# Side-chain swaps in a minibinder against a bacterial PTS EIIA protein

The target was a bacterial PTS EIIA type-2 domain-containing protein.

Target sequence: MKILDFLSENLVITDLKGKTKKEVINELIDVLAKKKLVKSVDKTIEAIMKRESTGSTGIGQGVAIPHAKSEEVSKIVASLGISRAGVDFDSLDGEPVYIVFLMIAPPESISEHLQAIAKISRLLKDKFFRQSLRDAQSSHEVIKIIKEEDEL

Starting binder sequence: MLTEEELAALFDRAEEAEVERFERLVAEGKESPDDLFDELVAGIFRAWFIYHALLAEVRREQRRRAQQ

Here is the predicted structure of the unmutated complex.
């Protein structure tokens, strides 16, 4: 699978404004709602925050991968945010988060959902990839960086 | 000594093995997909954390040898 199968330029925020977990999750879900990819913003936020309450998805190295299963989507969808200032995400290493990859899948797409989480975690383990995303000046540049890395 | 490339390959193999195991167990009907999913995601995130801890150690050893 390719990350760009469910992420496009219009689903990327290169300058997240939120300072907290809930604020950035709201920003990222609003982008999905603007593209009519989620039925209810509030129910989608609730699903993500319910999953988050069982353990932070701020996994370290400035990365968070908030995710949930929800009937509010008809297919797997994602949005990506870059924070310049850093986000207080209750990360496992106690550091701010700068890259937030949010993903939502319908319950029936559970295998594809796992594969996507595994794929993005593999890409994000490389510090040069993370730095390239953080240095990107536009959503177009972000998509280009992902396309090149995801083809390897 | 373990190289950065060898460490990255071990992480990728472990992650791939977990995904393959999930798909097999769900197809066989042996596990609840929801319970298994959460367990495997936690495992992937734990492996990610361990990978970065080990990578820091590999890089520390490389710097130590470069000073000799």

All structures and binding effects were predicted by computation, and none was measured experimentally.

## 1. Phe37→Thr

Phe37, in the binder's second helix, lay against target His67, Ile110, His113, Leu114 and Ile117. The swap to threonine was predicted to hurt binding severely, and the starting design remained the current lead. The variant could not be placed reliably on the target. A small polar side chain probably could not cover this largely hydrophobic patch.

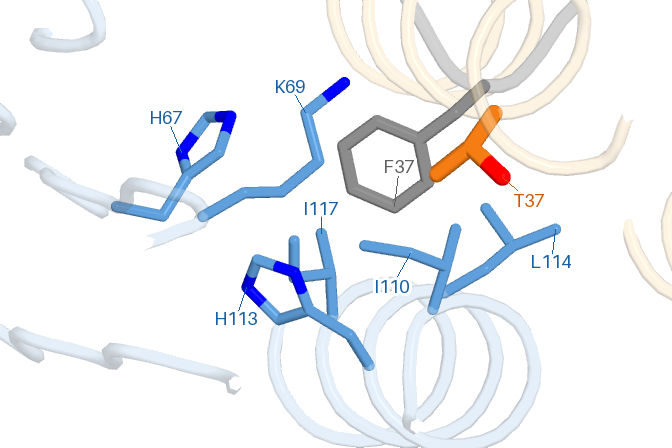
Phe37→Thr (old side chain gray, new orange) with target His67, Lys69, Ile110, His113, Leu114 and Ile117 (blue). Each close-up shows one of several predicted models, with close polar atoms joined by dashes; the text follows the consensus of the predictions, so the two can differ.

## 2. Glu23→His

Glu23, in the binder's first helix, formed hydrogen bonds with target Ser111 and Gln115. For Glu23→His, predicted binding was steady, and the swap was not kept. Histidine preserved both bonds and rested against Gln115, while binder Val41 gained contact with target Ile117. Either polar side chain apparently suited this site.

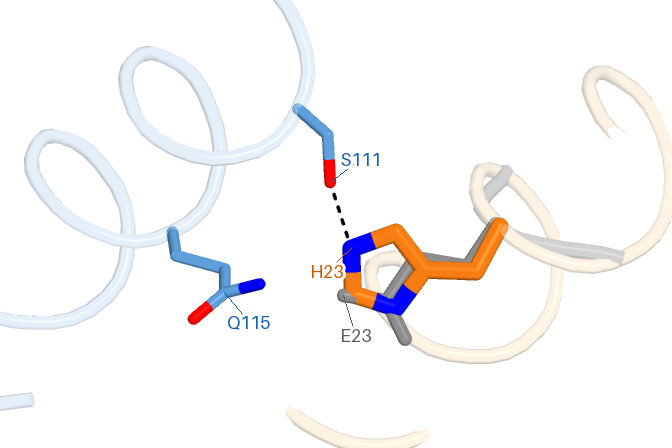
Glu23→His with target Ser111 and Gln115.

## 3. Asp12→Val

Binder Asp12, in the first helix, touched target Arg122 and formed a salt bridge with Lys125. Valine, placed in the current lead, seemed inconsequential for modelled binding and was not adopted. It still met Arg122 but lost the salt bridge, which suggested that this charge pair contributed little.

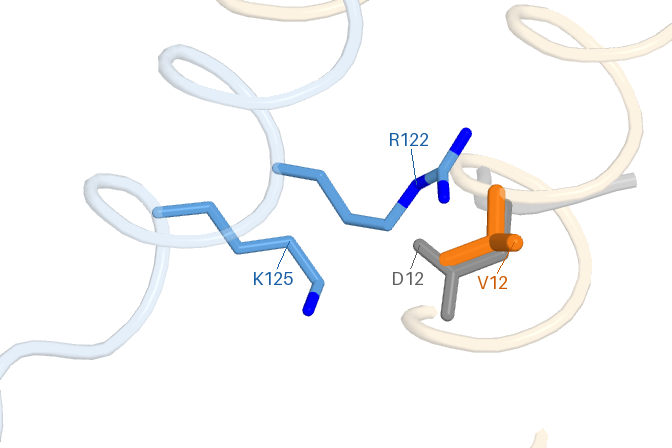
Asp12→Val with target Arg122 and Lys125.

## 4. Phe45→Val

Phe45, in the binder's second helix, contacted target Thr57, Ile59, Ile65, His67 and Ile117. The change to valine hurt computed binding, so phenylalanine stayed. Valine reached only Ile59 and was probably too short to fill the mostly nonpolar space that the ring had occupied.

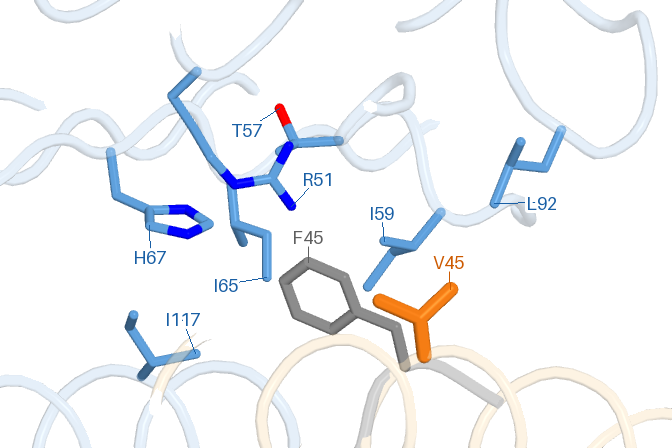
Phe45→Val with target residues including Thr57, Ile59, Ile65, His67 and Ile117.

## 5. Val41→Met

Binder Val41, in the second helix, only grazed target Arg51, His67, Leu114 and Ile117. With methionine here, predicted binding was lower, and the swap was dropped.

Methionine made fuller contact with target His67, Leu114 and Ile117, and binder Glu15 and Asp38 gained salt bridges to target Lys125 and Lys69, respectively. However, binder Phe11, Glu15 and Phe37 lost their respective contacts with target Lys125, Ala118 and Ile117. The longer side chain may have made room for itself at the expense of the surrounding fit.

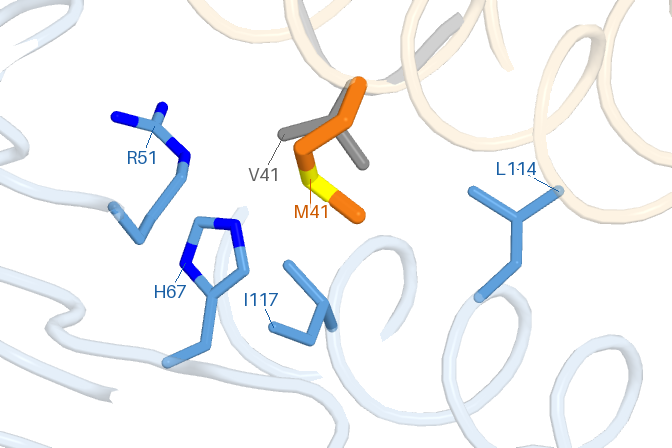
Val41→Met with target Arg51, His67, Leu114 and Ile117.

## 6. His52→Tyr

His52, in the binder's second helix, rested against target Gln61 and Lys125. Tyrosine appeared to make little difference to modelled binding and was not carried forward.

It kept both contacts and added hydrogen bonds to target Arg130 and the Lys125 backbone. Binder Glu15 exchanged its hydrogen bond to target Ser121 for a salt bridge to Lys125, binder Asp38 replaced Asp34 as the partner of target Lys69, and binder Phe11 lost contact with target Lys125. The gains and losses plausibly cancelled.

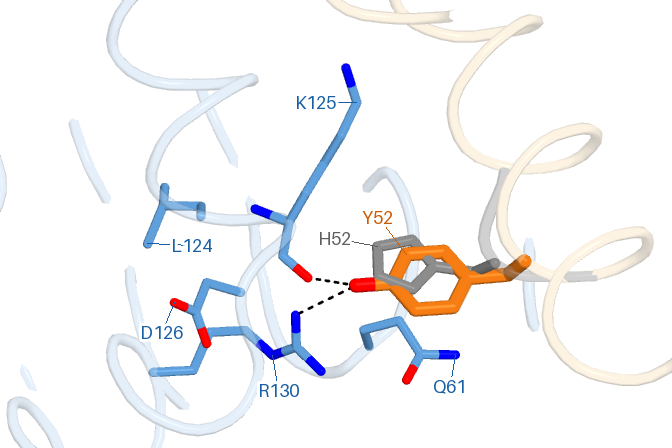
His52→Tyr with target Gln61, Leu124, Lys125, Asp126 and Arg130.

## 7. Phe11→Arg

Binder Phe11, in the first helix, lay against target Lys125. The swap to arginine was predicted to hurt binding greatly and was rejected. No dependable bound arrangement emerged. One likely cause was the positive charge introduced near target Arg122 and Lys125, where a neutral ring had faced no such repulsion.

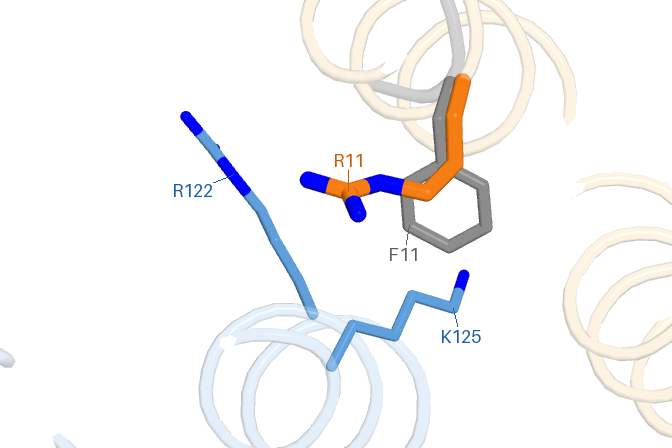
Phe11→Arg with target Arg122 and Lys125.

## 8. Glu16→Gln

Glu16, in the binder's first helix, formed a salt bridge with target Arg122. For Glu16→Gln, computed binding held steady, and the current lead was unchanged. Glutamine made no lasting contact, and target Ile117 touched binder Val41 instead of Phe37. The salt bridge seemed dispensable, perhaps because water competes well for surface charges.

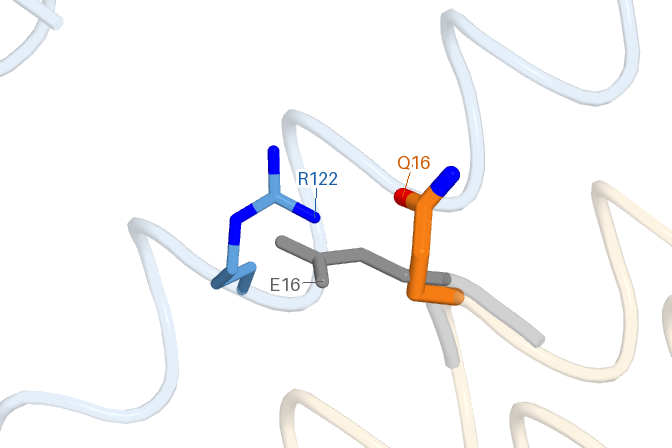
Glu16→Gln with target Arg122.

## 9. Phe49→Ile

Binder Phe49, in the second helix, made only glancing contact with target Ile59. Isoleucine appeared favorable to predicted binding, and this variant became the current lead. The new side chain just brushed target loop residues Ile59 and Leu92, so the contacts did not explain the gain.

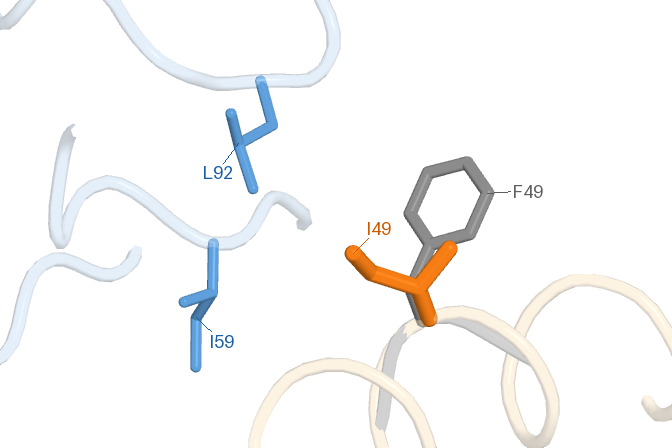
Phe49→Ile with target Ile59 and Leu92.

## 10. Asp38→Leu

In the current lead, Asp38 of the second helix formed a salt bridge with target Lys69. The change to leucine sharply hurt modelled binding and was discarded. The variant's position on the target was uncertain. Leucine could not pair with the lysine's charge, which suggested that this spot needed an acidic or at least polar partner.

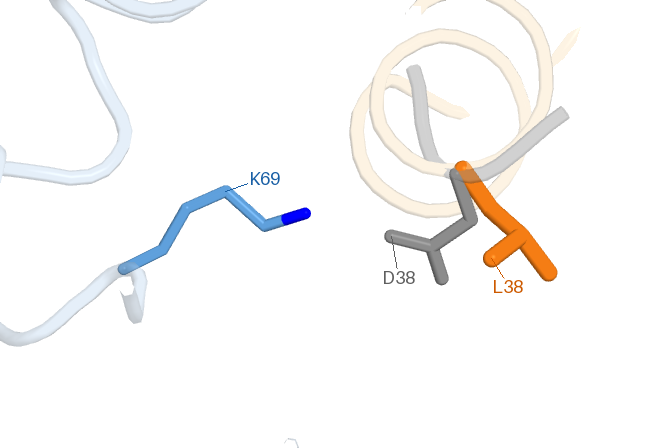
Asp38→Leu, overlaid on the earlier design's pose, with target Lys69.

## 11. Tyr51→Trp

Tyr51, in the binder's second helix, leaned on target Lys125. For Tyr51→Trp, predicted binding was lower, so tyrosine was retained. Tryptophan also touched Lys125, and binder Glu15 gained a salt bridge to that lysine. These contacts did not account for the decline, although the larger ring may have fitted less well.

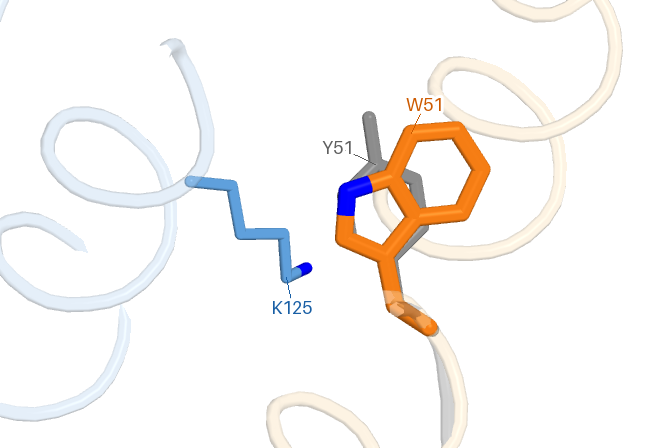
Tyr51→Trp with target Lys125.

## 12. Glu15→Leu

Binder Glu15, in the first helix, touched target Ala118 and hydrogen-bonded to Ser121. Placed in the current lead, leucine seemed highly favorable to computed binding, and it was carried forward alongside Ile49.

Leucine gave up the hydrogen bond and nestled against target Ala118, Ser121 and Arg122. The alanine methyl group and the arginine's hydrocarbon stem probably offered a surface better suited to a nonpolar side chain. The swap may also have removed the cost of partly burying a charge.

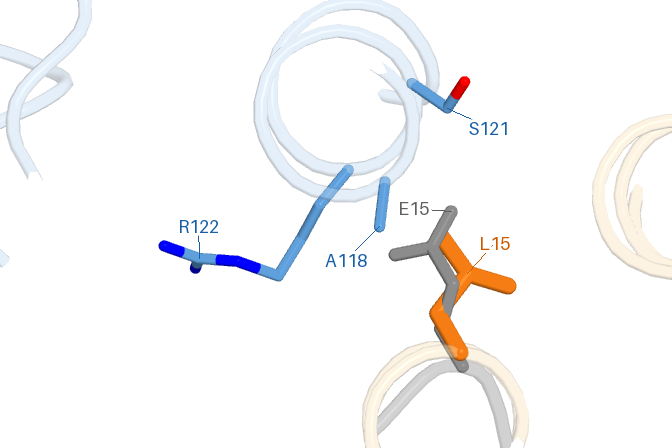
Glu15→Leu with target Ala118, Ser121 and Arg122.

## 13. Leu40→Ala

Leu40, in the binder's second helix, contacted target Leu114. The swap to alanine helped predicted binding and joined Leu15 and Ile49 in the current lead.

Alanine still reached target Leu114. Binder Glu23 gained a hydrogen bond to target Ser111, while binder Pro33 and Phe45 lost contact with target Ile110 and Ile117, respectively. The smaller residue may have let the helices settle differently, but the contacts gave no clear explanation.

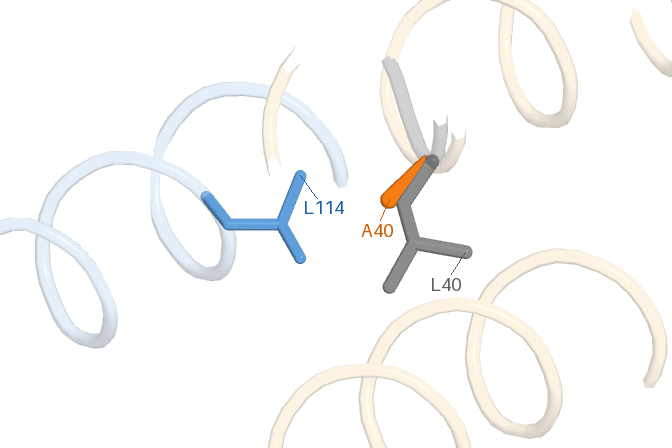
Leu40→Ala with target Leu114.

## 14. Glu23→His

In the updated lead, Glu23 hydrogen-bonded to target Ser111 and Gln115. With histidine in its place, modelled binding was about the same, and glutamate stayed. Histidine bonded to Ser111 and lay against Gln115 without a hydrogen bond. As in step 2, it seemed an adequate substitute beside these uncharged polar residues.

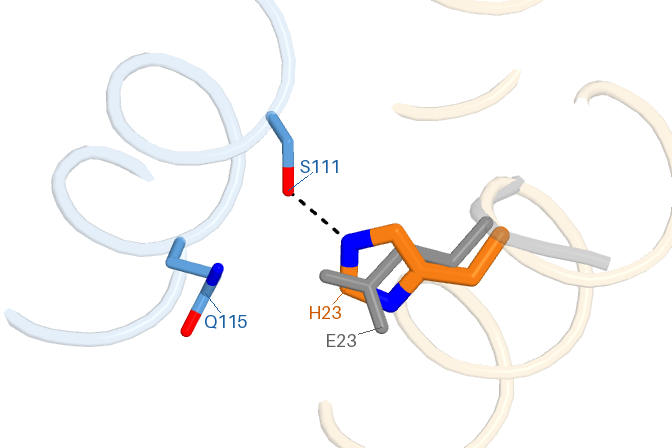
Glu23→His with target Ser111 and Gln115.

## 15. Gln62→Leu

Gln62, toward the end of the binder's second helix, had no persistent contact with the target. Leucine appeared inconsequential for predicted binding and was not kept. It found no partner either, presumably because the position lay outside the interface.

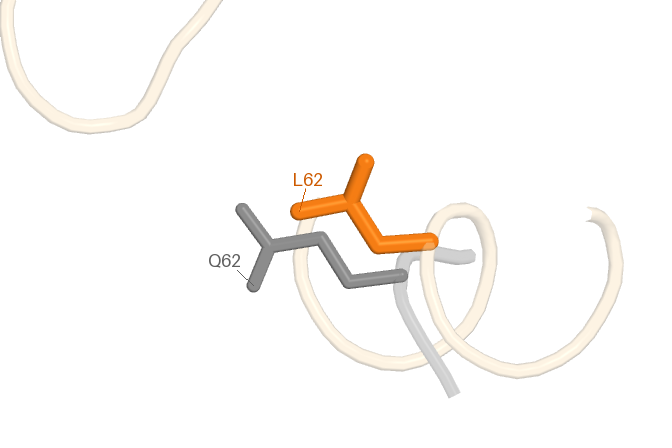
Gln62→Leu, with no target residue near enough to be drawn.

## 16. Trp48→Tyr

Binder Trp48, in the second helix, spanned target Ile59, Gly60, Gln61, Val63, Ser121, Leu124 and Lys125, and hydrogen-bonded to the Ile59 backbone. The change to tyrosine was neutral for computed binding, so tryptophan remained.

Tyrosine covered only target Ile59, Gln61, Leu124 and Lys125, and bonded to the Leu124 backbone instead. Binder Ile44 and Phe45 gained contact with target Leu114 and Ile117, respectively. The replacement bond and added packing may have offset the smaller ring.

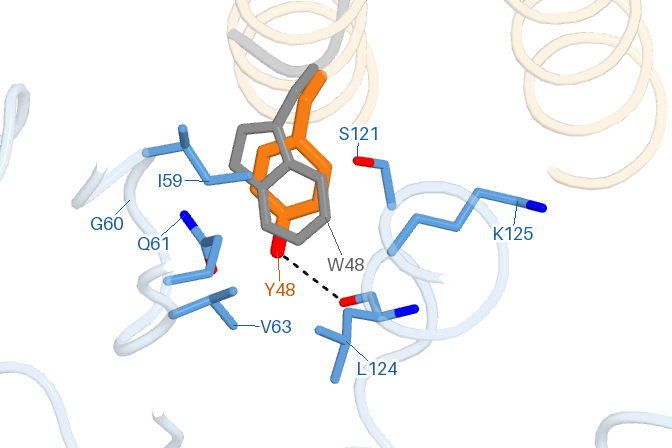
Trp48→Tyr with target Ile59, Gly60, Gln61, Val63, Ser121, Leu124 and Lys125.

## 17. Phe11→Arg

Binder Phe11 still rested on target Lys125 in the current lead. For Phe11→Arg in this background, predicted binding was lower, and the swap was rejected.

Arginine touched target Arg122 and Lys125 and hydrogen-bonded to the Arg122 backbone, but its charge sat close to that of Lys125. Binder Asp12 lost its salt bridge to that lysine, and binder Leu15 lost contact with target Ala118 and Ser121. Charge repulsion was a plausible cause both here and in the larger decline of step 7.

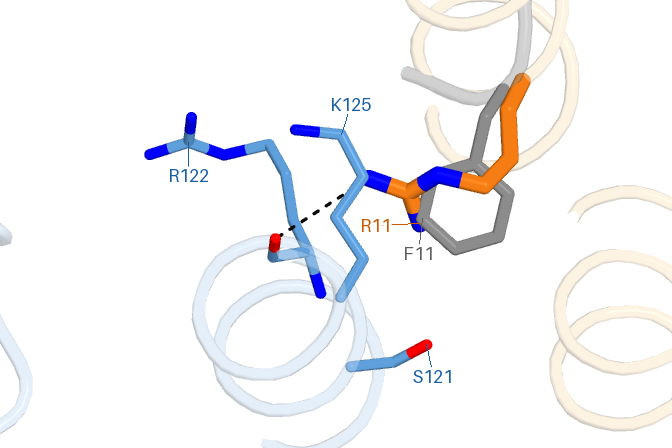
Phe11→Arg with target Ser121, Arg122 and Lys125.

## 18. Asp12→Phe

Binder Asp12 touched target Arg122 and paired with the charge of Lys125. Phenylalanine seemed to leave modelled binding essentially unchanged and was not adopted. Its ring lay against both residues without a salt bridge, and binder Ile44 gained contact with target Leu114. Together with step 3, this suggested that the position did not require a charge.

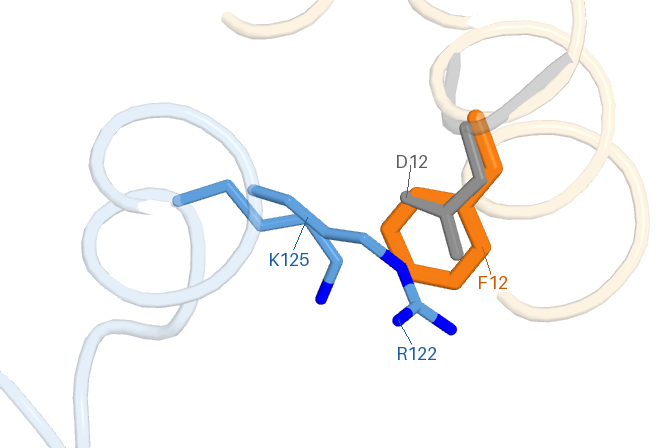
Asp12→Phe with target Arg122 and Lys125.

## Final design and predicted preferences

The best design combined Glu15→Leu, Leu40→Ala and Phe49→Ile, and was predicted to bind far better than the start.

Final binder sequence: MLTEEELAALFDRALEAEVERFERLVAEGKESPDDLFDEAVAGIFRAWIIYHALLAEVRREQRRRAQQ

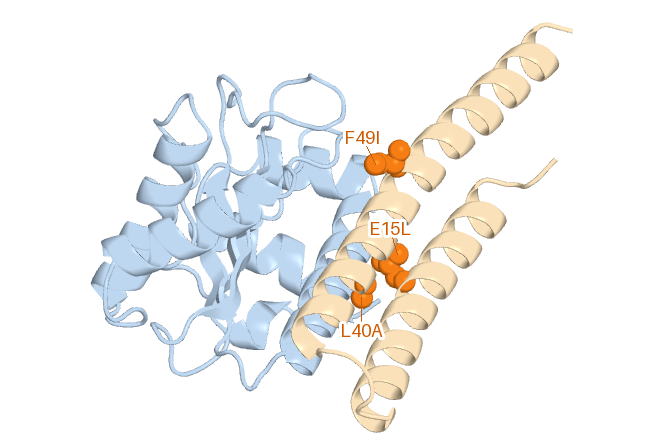
The final complex, with the target pale blue, the binder pale orange and side chains that differ from the start as orange spheres.

The predictions favored a largely hydrophobic interface carried by aromatic side chains. Binder Phe37 covered the patch around target Ile110, Leu114 and Ile117, and binder Phe45 covered target Ile59, Ile65 and His67. Binder position 48 accepted tryptophan or tyrosine, each able to hydrogen-bond to the target backbone, while binder Phe11 and Tyr51 both lay against target Lys125.

Elsewhere on the binder, the predictions strongly favored leucine over glutamate at position 15, facing target Ala118, and preferred the smaller Ala40, Val41 and Ile49 to the bulkier alternatives tried. Asp38, near target Lys69, was worth preserving, although its salt bridge did not appear in every model, including the final one. Binder positions 12, 16, 23, 52 and 62 tolerated the swaps tested.

The binder changes predicted to be worth avoiding were small side chains at 37 or 45, a positive charge at 11, a hydrophobic replacement at 38, and added bulk at 41 or 51.